The target was a winged helix family transcriptional regulator from Erysipelotrichaceae, or one domain of it: MKNTLIINDLNKEVEINGKIVLLTKKEYDLLYYLYQNPNQVLSKAQIIEKIWNDECEDTSNTIYCQIYQLRKKIEPDLKHPRFILTMRGFGYKFLQ

The starting design was an 86-residue minibinder: SNKMKKIEEKLNSVAHQVQGLEDDLEELAVMISLDELGVNPDDSKEVQKMGKIISKAFRAAVKKYPNVKEDSEKVIEEFAEELDKQ

The two are predicted to dock like this:
Amino acid sequence: MKNTLIINDLNKEVEINGKIVLLTKKEYDLLYYLYQNPNQVLSKAQIIEKIWNDECEDTSNTIYCQIYQLRKKIEPDLKHPRFILTMRGFGYKFLQ
Amino acid sequence: SNKMKKIEEKLNSVAHQVQGLEDDLEELAVMISLDELGVNPDDSKEVQKMGKIISKAFRAAVKKYPNVKEDSEKVIEEFAEELDKQ
């Protein structure tokens, strides 16, 4: 398969197809949480608690915006995500 | 506007995929609208600000047509009208 994603957590670096992709802290934390739970559905509530646990009153649009930003940086085709899948009615999944 | 018509058209073309689930339709509305409005995805403040505006417009549409499963086209049309007011 020609789309690879590699994370070096010591350096907080993400590579997509051999090229470094620069992420904000929130983008990295979101990606890494999903990445550490590959092929497992994480609910919106789980993600919100992990990433924003005490700061967000209206969190639904916040997670949609963060997923949008993250996908823009890592997905080869936004219409057909390769790495971060929306699991309708359940949450999100990182597809390894 | 032309952007609102594009948002409405794109949302209607994929609305069947979410089978009337309100949260999933809202996600599509936010993501399609951010893209069509030309929001800079690297500007987190702009993305979050516009995301709140989009979600507010979507929730106003659902308030008017609460049965999203049966009224998805009406919800999407009203959403585009509400968003255009912003």

The site centred on a helical face of the target bearing Asn61, Tyr64, Cys65, Tyr68, Gln69, Arg71 and Lys72, with strand residues Thr86 and Tyr92 and loop residues Arg88 and Gly89 alongside. Binder helix 2 lay against the tyrosines and paired acidic side chains with target Arg71 and Lys72, while helix 3 met target Asn61, Cys65 and Gln69. Every structure and every verdict on binding was computed, not measured. Each mutant was made from, and compared with, the current lead, initially the starting design.

Glutamate 26 to tyrosine, glutamate 27 to asparagine and methionine 31 to glutamine together drew a prediction of much weaker binding. All three helix 2 residues had rested against target Tyr64, and Glu27 had also formed a salt bridge to target Arg71 and hydrogen bonds to Thr86 and Tyr92. The mutant could not be placed reliably on the target. A shorter, neutral asparagine probably could not sustain that network, although its effect was not isolated.

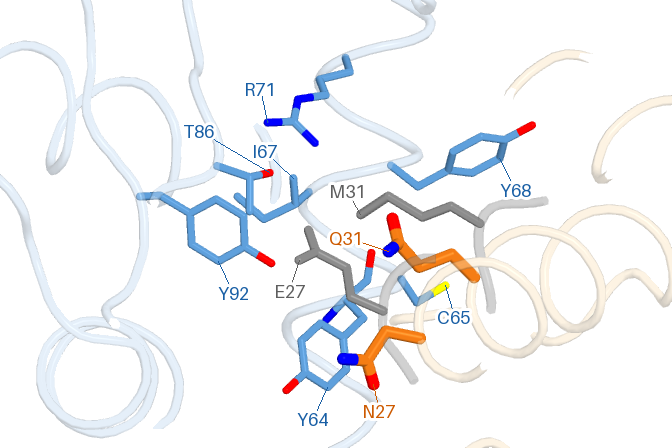
Glutamate 27 to asparagine and methionine 31 to glutamine, with old side chains gray, new ones orange, and target residues including Tyr64, Arg71 and Tyr92 blue. Here and below, any dashes link polar atoms that lie close in one sampled model; the discussion ignores those that don't recur across predictions.

In silico, lysine 10 to serine raised affinity for the target. The helix 1 lysine had made no lasting contact, whereas serine hydrogen-bonded to target Lys79, so removing a positive charge near another lysine may have helped. Binder Leu21 also gained contact with target Arg88, and binder Met31 left target Tyr64 and Ile67 for Leu78. This mutant became the current lead.

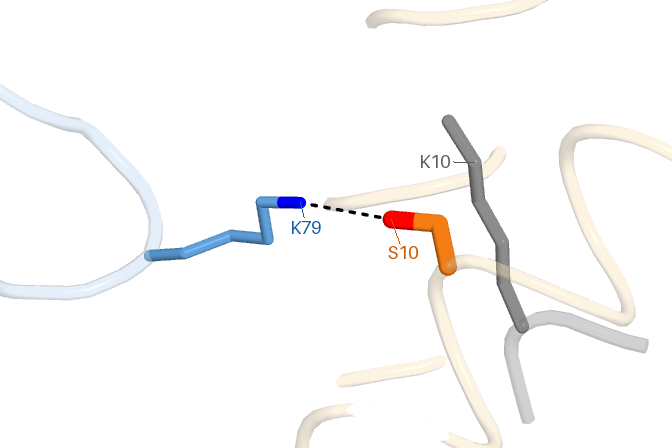
Lysine 10 to serine, with target Lys79.

The computed reading of proline 41 to alanine was probably no real difference in affinity. Like the loop proline, alanine touched target Tyr68 and Lys72 and hydrogen-bonded through its backbone to Gln69, suggesting that the ring was dispensable. The mutation was not retained.

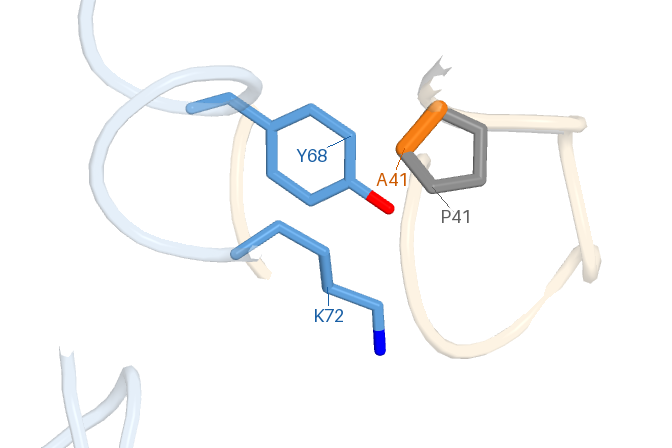
Proline 41 to alanine, with target Tyr68 and Lys72.

The model suggested that valine 18 to threonine, serine 44 to phenylalanine and glycine 51 to glutamate left affinity far lower than before. In helix 3, Ser44 had hydrogen-bonded to target Gln69 and Gly51 had grazed target Asn61 and Cys65; Val18 in helix 1 had only brushed target Arg88. No dependable complex emerged. Phenylalanine could not supply the hydroxyl, and both larger helix 3 side chains may have crowded the target.

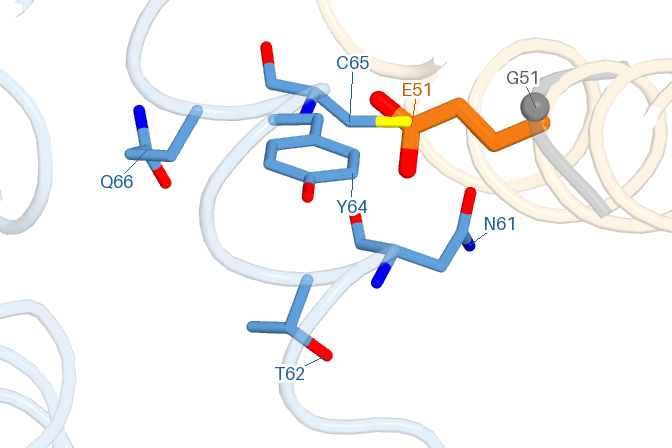
Glycine 51 to glutamate, overlaid on the earlier pose, with target residues including Asn61, Tyr64 and Cys65.

The serine 44 to asparagine mutant lost much of its predicted affinity. This change alone, at the serine that had bonded to target Gln69, left the binding arrangement uncertain. Asparagine can also form hydrogen bonds, so the position appeared to need serine's small size or geometry as well as polarity.

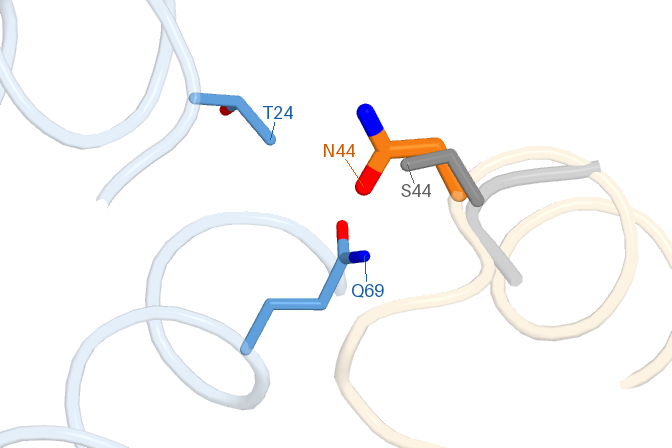
Serine 44 to asparagine, overlaid on the earlier pose, with target Thr24 and Gln69.

For glutamate 26 to leucine, valine 30 to glycine and methionine 31 to alanine, the computed call was much worse. Binder Glu26 and Val30 had lain against target Tyr64, and binder Met31 against target Tyr68 and Leu78. The mutant had no reliable placement. Glycine and alanine offer less nonpolar surface, and glycine may also have loosened helix 2.

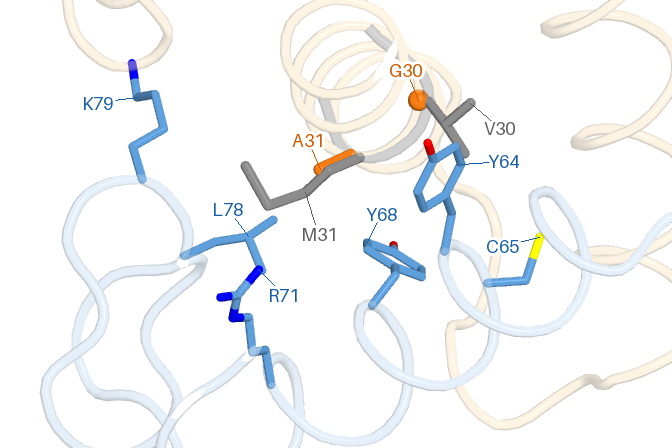
Methionine 31 to alanine and valine 30 to glycine, overlaid on the earlier pose, with target residues including Tyr64, Tyr68 and Leu78.

Lysine 52 to threonine was not expected to alter affinity. In helix 3, a threonine hydrogen bond to target Asn61 replaced one from the lysine backbone. Binder Ser55 also gained a bond to that asparagine while binder Gln48 lost its own, so gains and losses may have cancelled. The current lead was kept.

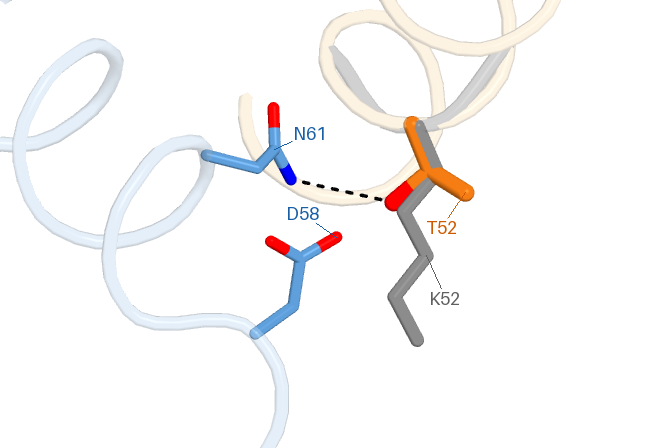
Lysine 52 to threonine, with target Asp58 and Asn61.

Valine 30 to tryptophan read as a large loss in predicted affinity. Valine had touched target Tyr64, and tryptophan reached Asn61 and Cys65 as well. However, binder Gln48 and Ser10 lost their hydrogen bonds to target Asn61 and Lys79, respectively. The bulky ring seemed to gain its contacts by disturbing the wider fit.

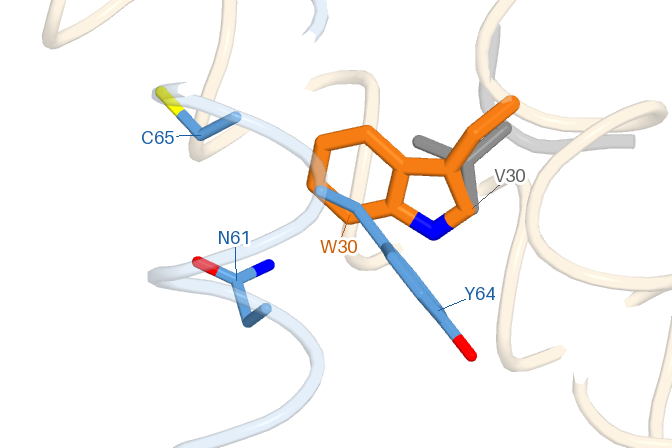
Valine 30 to tryptophan, with target Asn61, Tyr64 and Cys65.

Modelling suggested that valine 47 to arginine left affinity much lower. The helix 3 valine had nestled against target Cys65 and Gln69, and the mutant gave no trustworthy bound structure. A long, charged side chain probably fitted poorly into a space occupied by a compact nonpolar one.

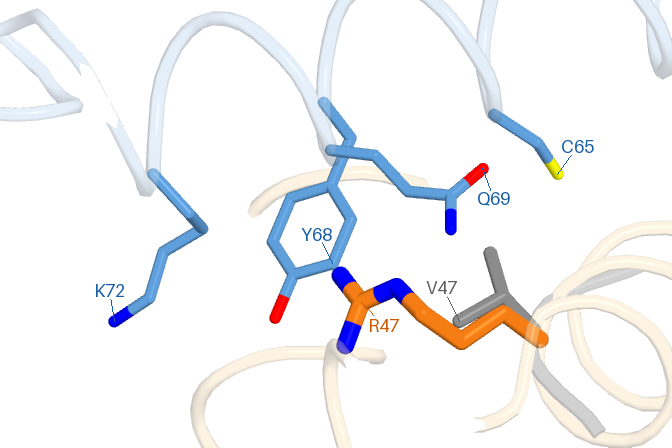
Valine 47 to arginine, overlaid on the earlier pose, with target Cys65, Tyr68, Gln69 and Lys72.

The mutant combining aspartate 35 to asparagine, aspartate 42 to glutamate and aspartate 43 to asparagine lost a great deal of predicted affinity. Asp35 in helix 2 and Asp42 in the following loop had formed salt bridges to target Lys72 and Lys73, respectively, and neither survived. Binder position 43 stayed marginal. Glutamate kept the charge at position 42 but not the contact, suggesting that geometry mattered too.

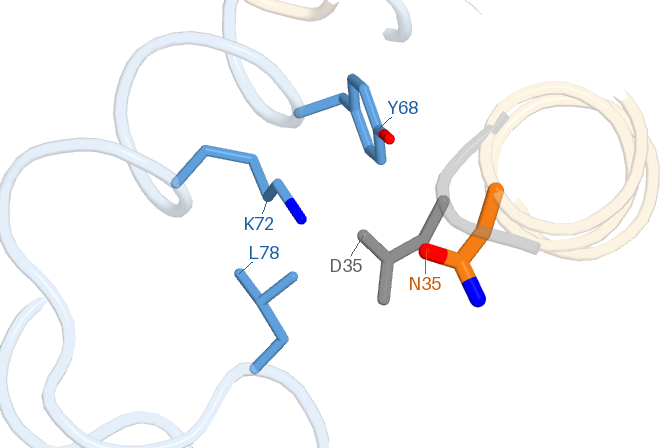
Aspartate 35 to asparagine, with target Tyr68, Lys72 and Leu78.

For glutamate 26 to leucine, valine 47 to isoleucine and lysine 52 to phenylalanine, the prediction was far worse binding. The original residues had contacted target Tyr64, Cys65 and Asn61, respectively, and the mutant could not be positioned with confidence. Extra hydrophobic bulk seemed not to suit this partly polar face, but the responsible mutation was not identified.

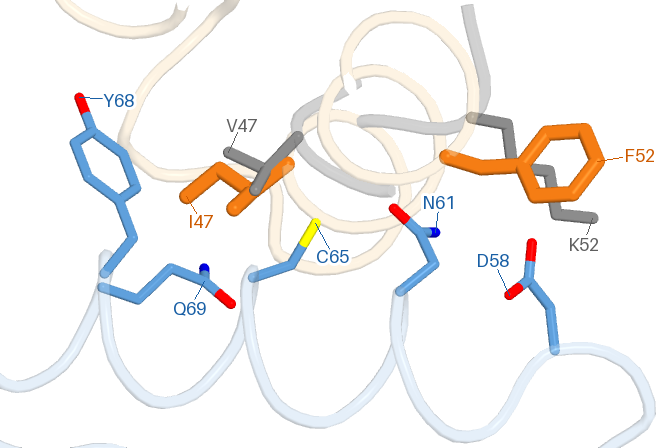
Valine 47 to isoleucine and lysine 52 to phenylalanine, overlaid on the earlier pose, with target residues including Asn61, Cys65 and Gln69.

In silico, valine 30 to tryptophan, aspartate 35 to valine and glutamine 48 to phenylalanine lowered affinity sharply. Tryptophan again spread across the target helix, but valine gave up the salt bridge to target Lys72, and phenylalanine the side-chain hydrogen bond to target Asn61. Binder Glu27 also lost hold of target Thr86. New salt bridges from binder Asp23 and Asp42 to target Lys44 and Lys72 apparently did not compensate.

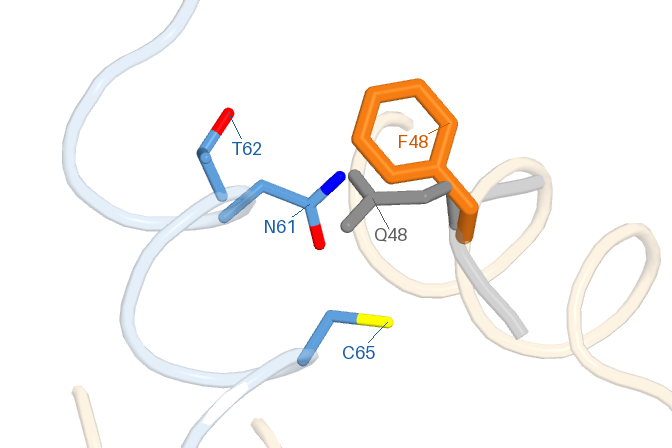
Glutamine 48 to phenylalanine, with target Asn61, Thr62 and Cys65.

The computed reading of glutamine 17 to arginine, leucine 21 to isoleucine and leucine 34 to isoleucine was a probable loss in affinity. In helix 1, arginine hydrogen-bonded to the backbone of target Lys79, which glutamine had only skimmed, and the isoleucines preserved the leucines' packing on target Arg88 and Tyr68. Binder Gln48 lost its backbone bond to target Asn61, but the contacts did not clearly explain the result.

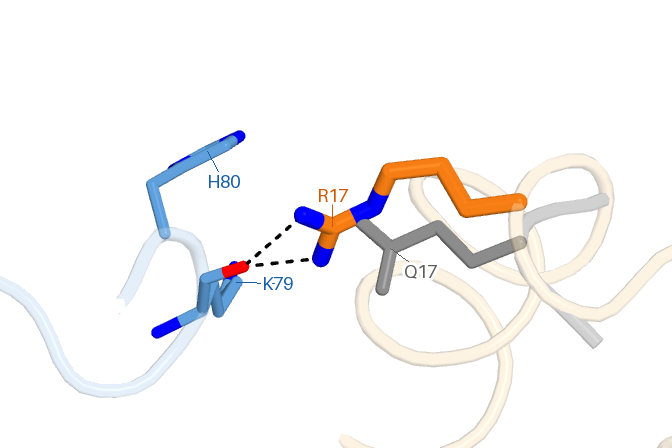
Glutamine 17 to arginine, with target Lys79 and His80.

The model suggested that valine 18 to alanine, glutamine 19 to glycine and lysine 52 to arginine left affinity higher than before. Arg52 kept the backbone hydrogen bond to target Asn61 and added packing against it. Ala18, like valine, only grazed target Arg88, and loop residue Gly19 touched it less than glutamine had. These smaller residues may have let binder Gln17 form its new bond to the backbone of target Lys79. No mutation could be credited alone, and all three joined Ser10 in the current lead.

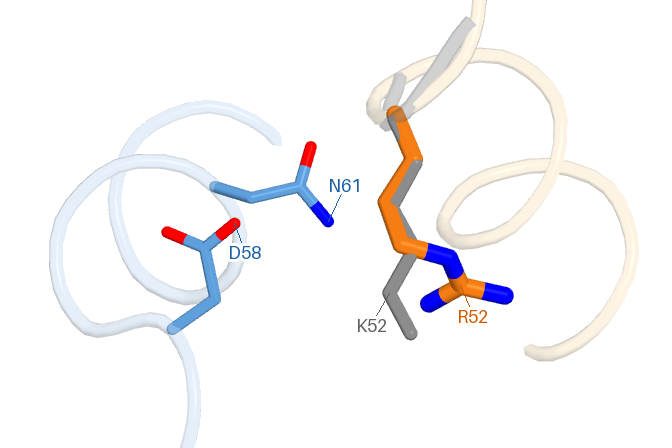
Lysine 52 to arginine, with target Asp58 and Asn61.

The mutant carrying glycine 19 to serine, aspartate 24 to alanine and methionine 31 to serine lost much of its modelled affinity. In helix 2, Ala24 still touched target Arg88 but lacked aspartate's hydrogen bond to the Gly89 backbone, and Ser31 met target Tyr68 instead of Leu78. Ser19 made no persistent contact. Helix 1 also lost its contacts with target Lys79, suggesting a weakened hold on the target's loops.

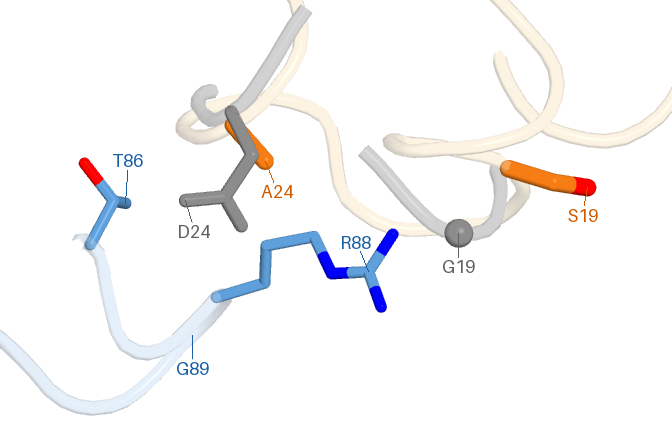
Aspartate 24 to alanine and glycine 19 to serine, with target Thr86, Arg88 and Gly89.

For histidine 16 to asparagine, the computed call was no difference. Either residue at this helix 1 position scarcely reached target Arg88, consistent with a peripheral role. A salt bridge appeared between binder Asp23 and target Lys44 without evident benefit, and the mutation was not carried forward.

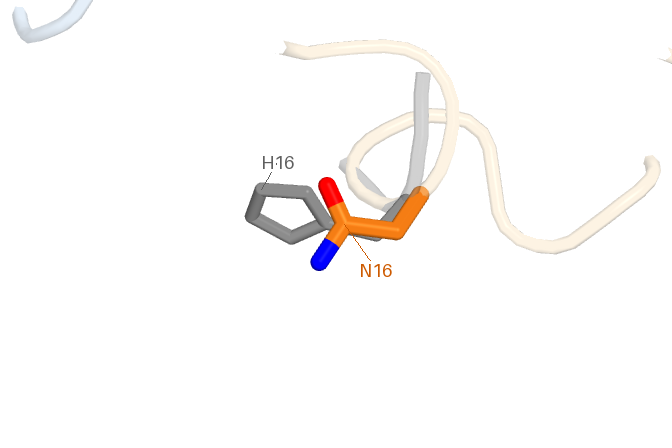
Histidine 16 to asparagine, with no target residue near enough to be drawn.

Alanine 18 to leucine, glutamine 48 to threonine and arginine 59 to histidine were expected to lower affinity greatly. Leu18 gained packing on target Arg88, while His59 in helix 3 lost a glancing contact with target Asp58. Thr48 kept the backbone bond to target Asn61 but lost the side-chain bond and the contact with Cys65. Threonine's shorter reach was a plausible contributor.

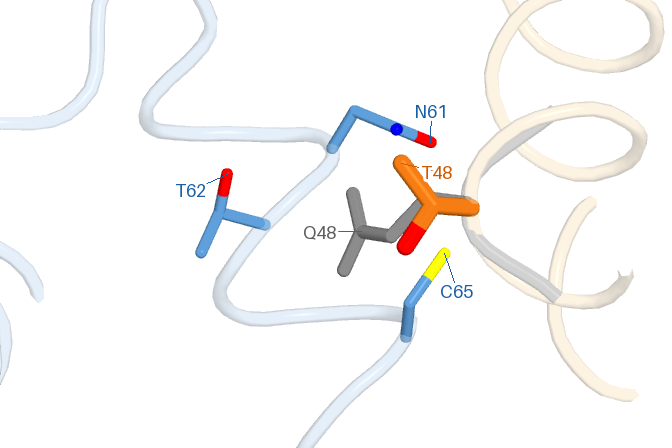
Glutamine 48 to threonine, with target Asn61, Thr62 and Cys65.

Aspartate 23 to asparagine read as probably no real change in predicted affinity. This helix 2 position hydrogen-bonded to target Tyr64 through its backbone in both designs, which would explain why the charge was dispensable. The current lead remained in place.

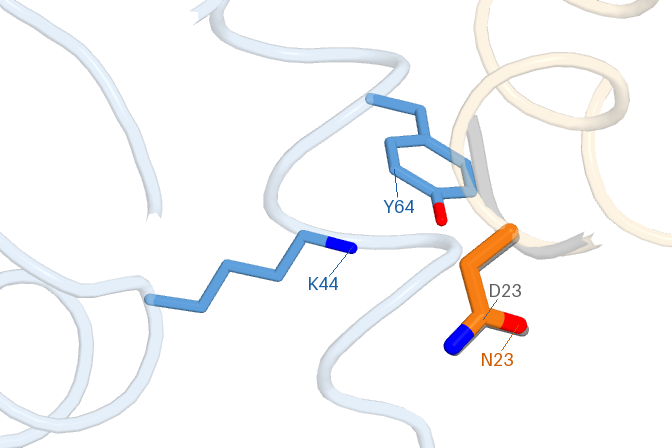
Aspartate 23 to asparagine, with target Lys44 and Tyr64.

According to the model, glutamine 17 to methionine, glutamate 26 to aspartate and arginine 59 to lysine left affinity far lower. Gln17 had hydrogen-bonded to target Lys79 and Arg88, whereas nonpolar methionine merely brushed His80. Asp26 still lay on target Tyr64, and Lys59 had no stable partner. Binder Gln48 and Arg52 also lost their bonds to target Asn61, so weakening at both ends of the interface may have contributed.

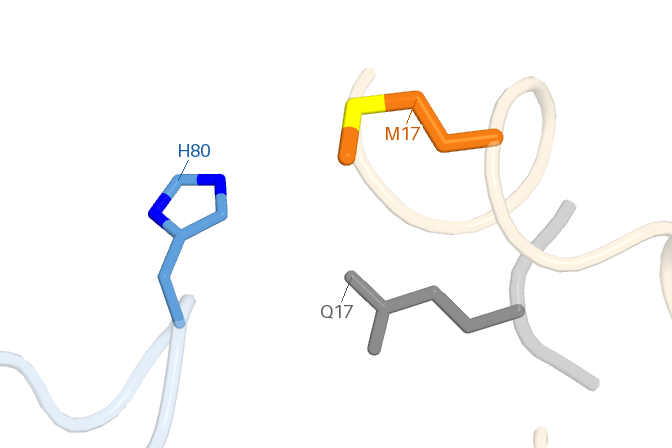
Glutamine 17 to methionine, with the earlier binder overlaid on the new pose and target His80 drawn.

The best design overall carried lysine 10 to serine, valine 18 to alanine, glutamine 19 to glycine and lysine 52 to arginine. Its interface was modelled with confidence, and it was predicted to bind far better than the starting design.

Its sequence was: SNKMKKIEESLNSVAHQAGGLEDDLEELAVMISLDELGVNPDDSKEVQKMGRIISKAFRAAVKKYPNVKEDSEKVIEEFAEELDKQ

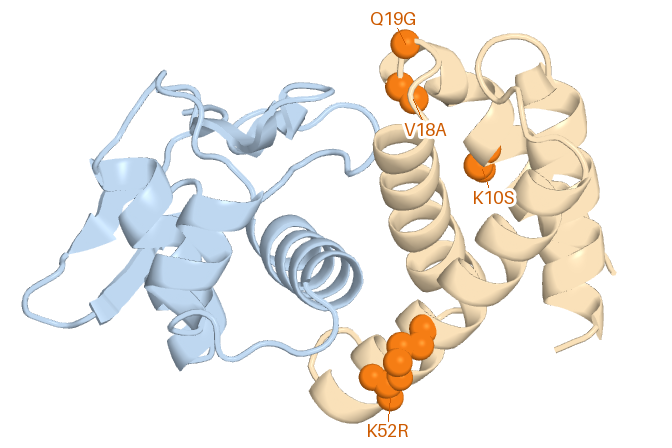
The whole final complex, with the target pale blue, the binder pale orange, and side chains that differ from the start shown as orange spheres.

The predictions favored a binder that met this target's basic and polar groups with well-placed acids: Glu27 for target Arg71, Thr86 and Tyr92, Asp24 for target Arg88 and Gly89, and Asp35 and Asp42 for target Lys72 and Lys73. Among these, medium-sized nonpolar side chains at binder Val30, Met31 and Leu34 covered target Tyr64, Leu78 and Tyr68, respectively. Most of these preferences were inferred from combined mutations.

On helix 3, the predictions favored small, polar Ser44 and compact Val47 against target Gln69 and Cys65, with the longer polar side chains of Gln48 and Arg52 at target Asn61. On helix 1 and its loop, they favored Ser10 and Gln17 as hydrogen-bonding partners for target Lys79, accompanied by small residues at positions 18 and 19. Binder positions 16, 23 and 41 each tolerated the one substitution tried. The predictions argued against enlarging binder positions 30, 44 and 47 and, less directly, against neutralizing the acids at 24, 27 and 35, trimming the nonpolar face of helix 2, or giving up the hydrogen bonds of Gln17 and Gln48.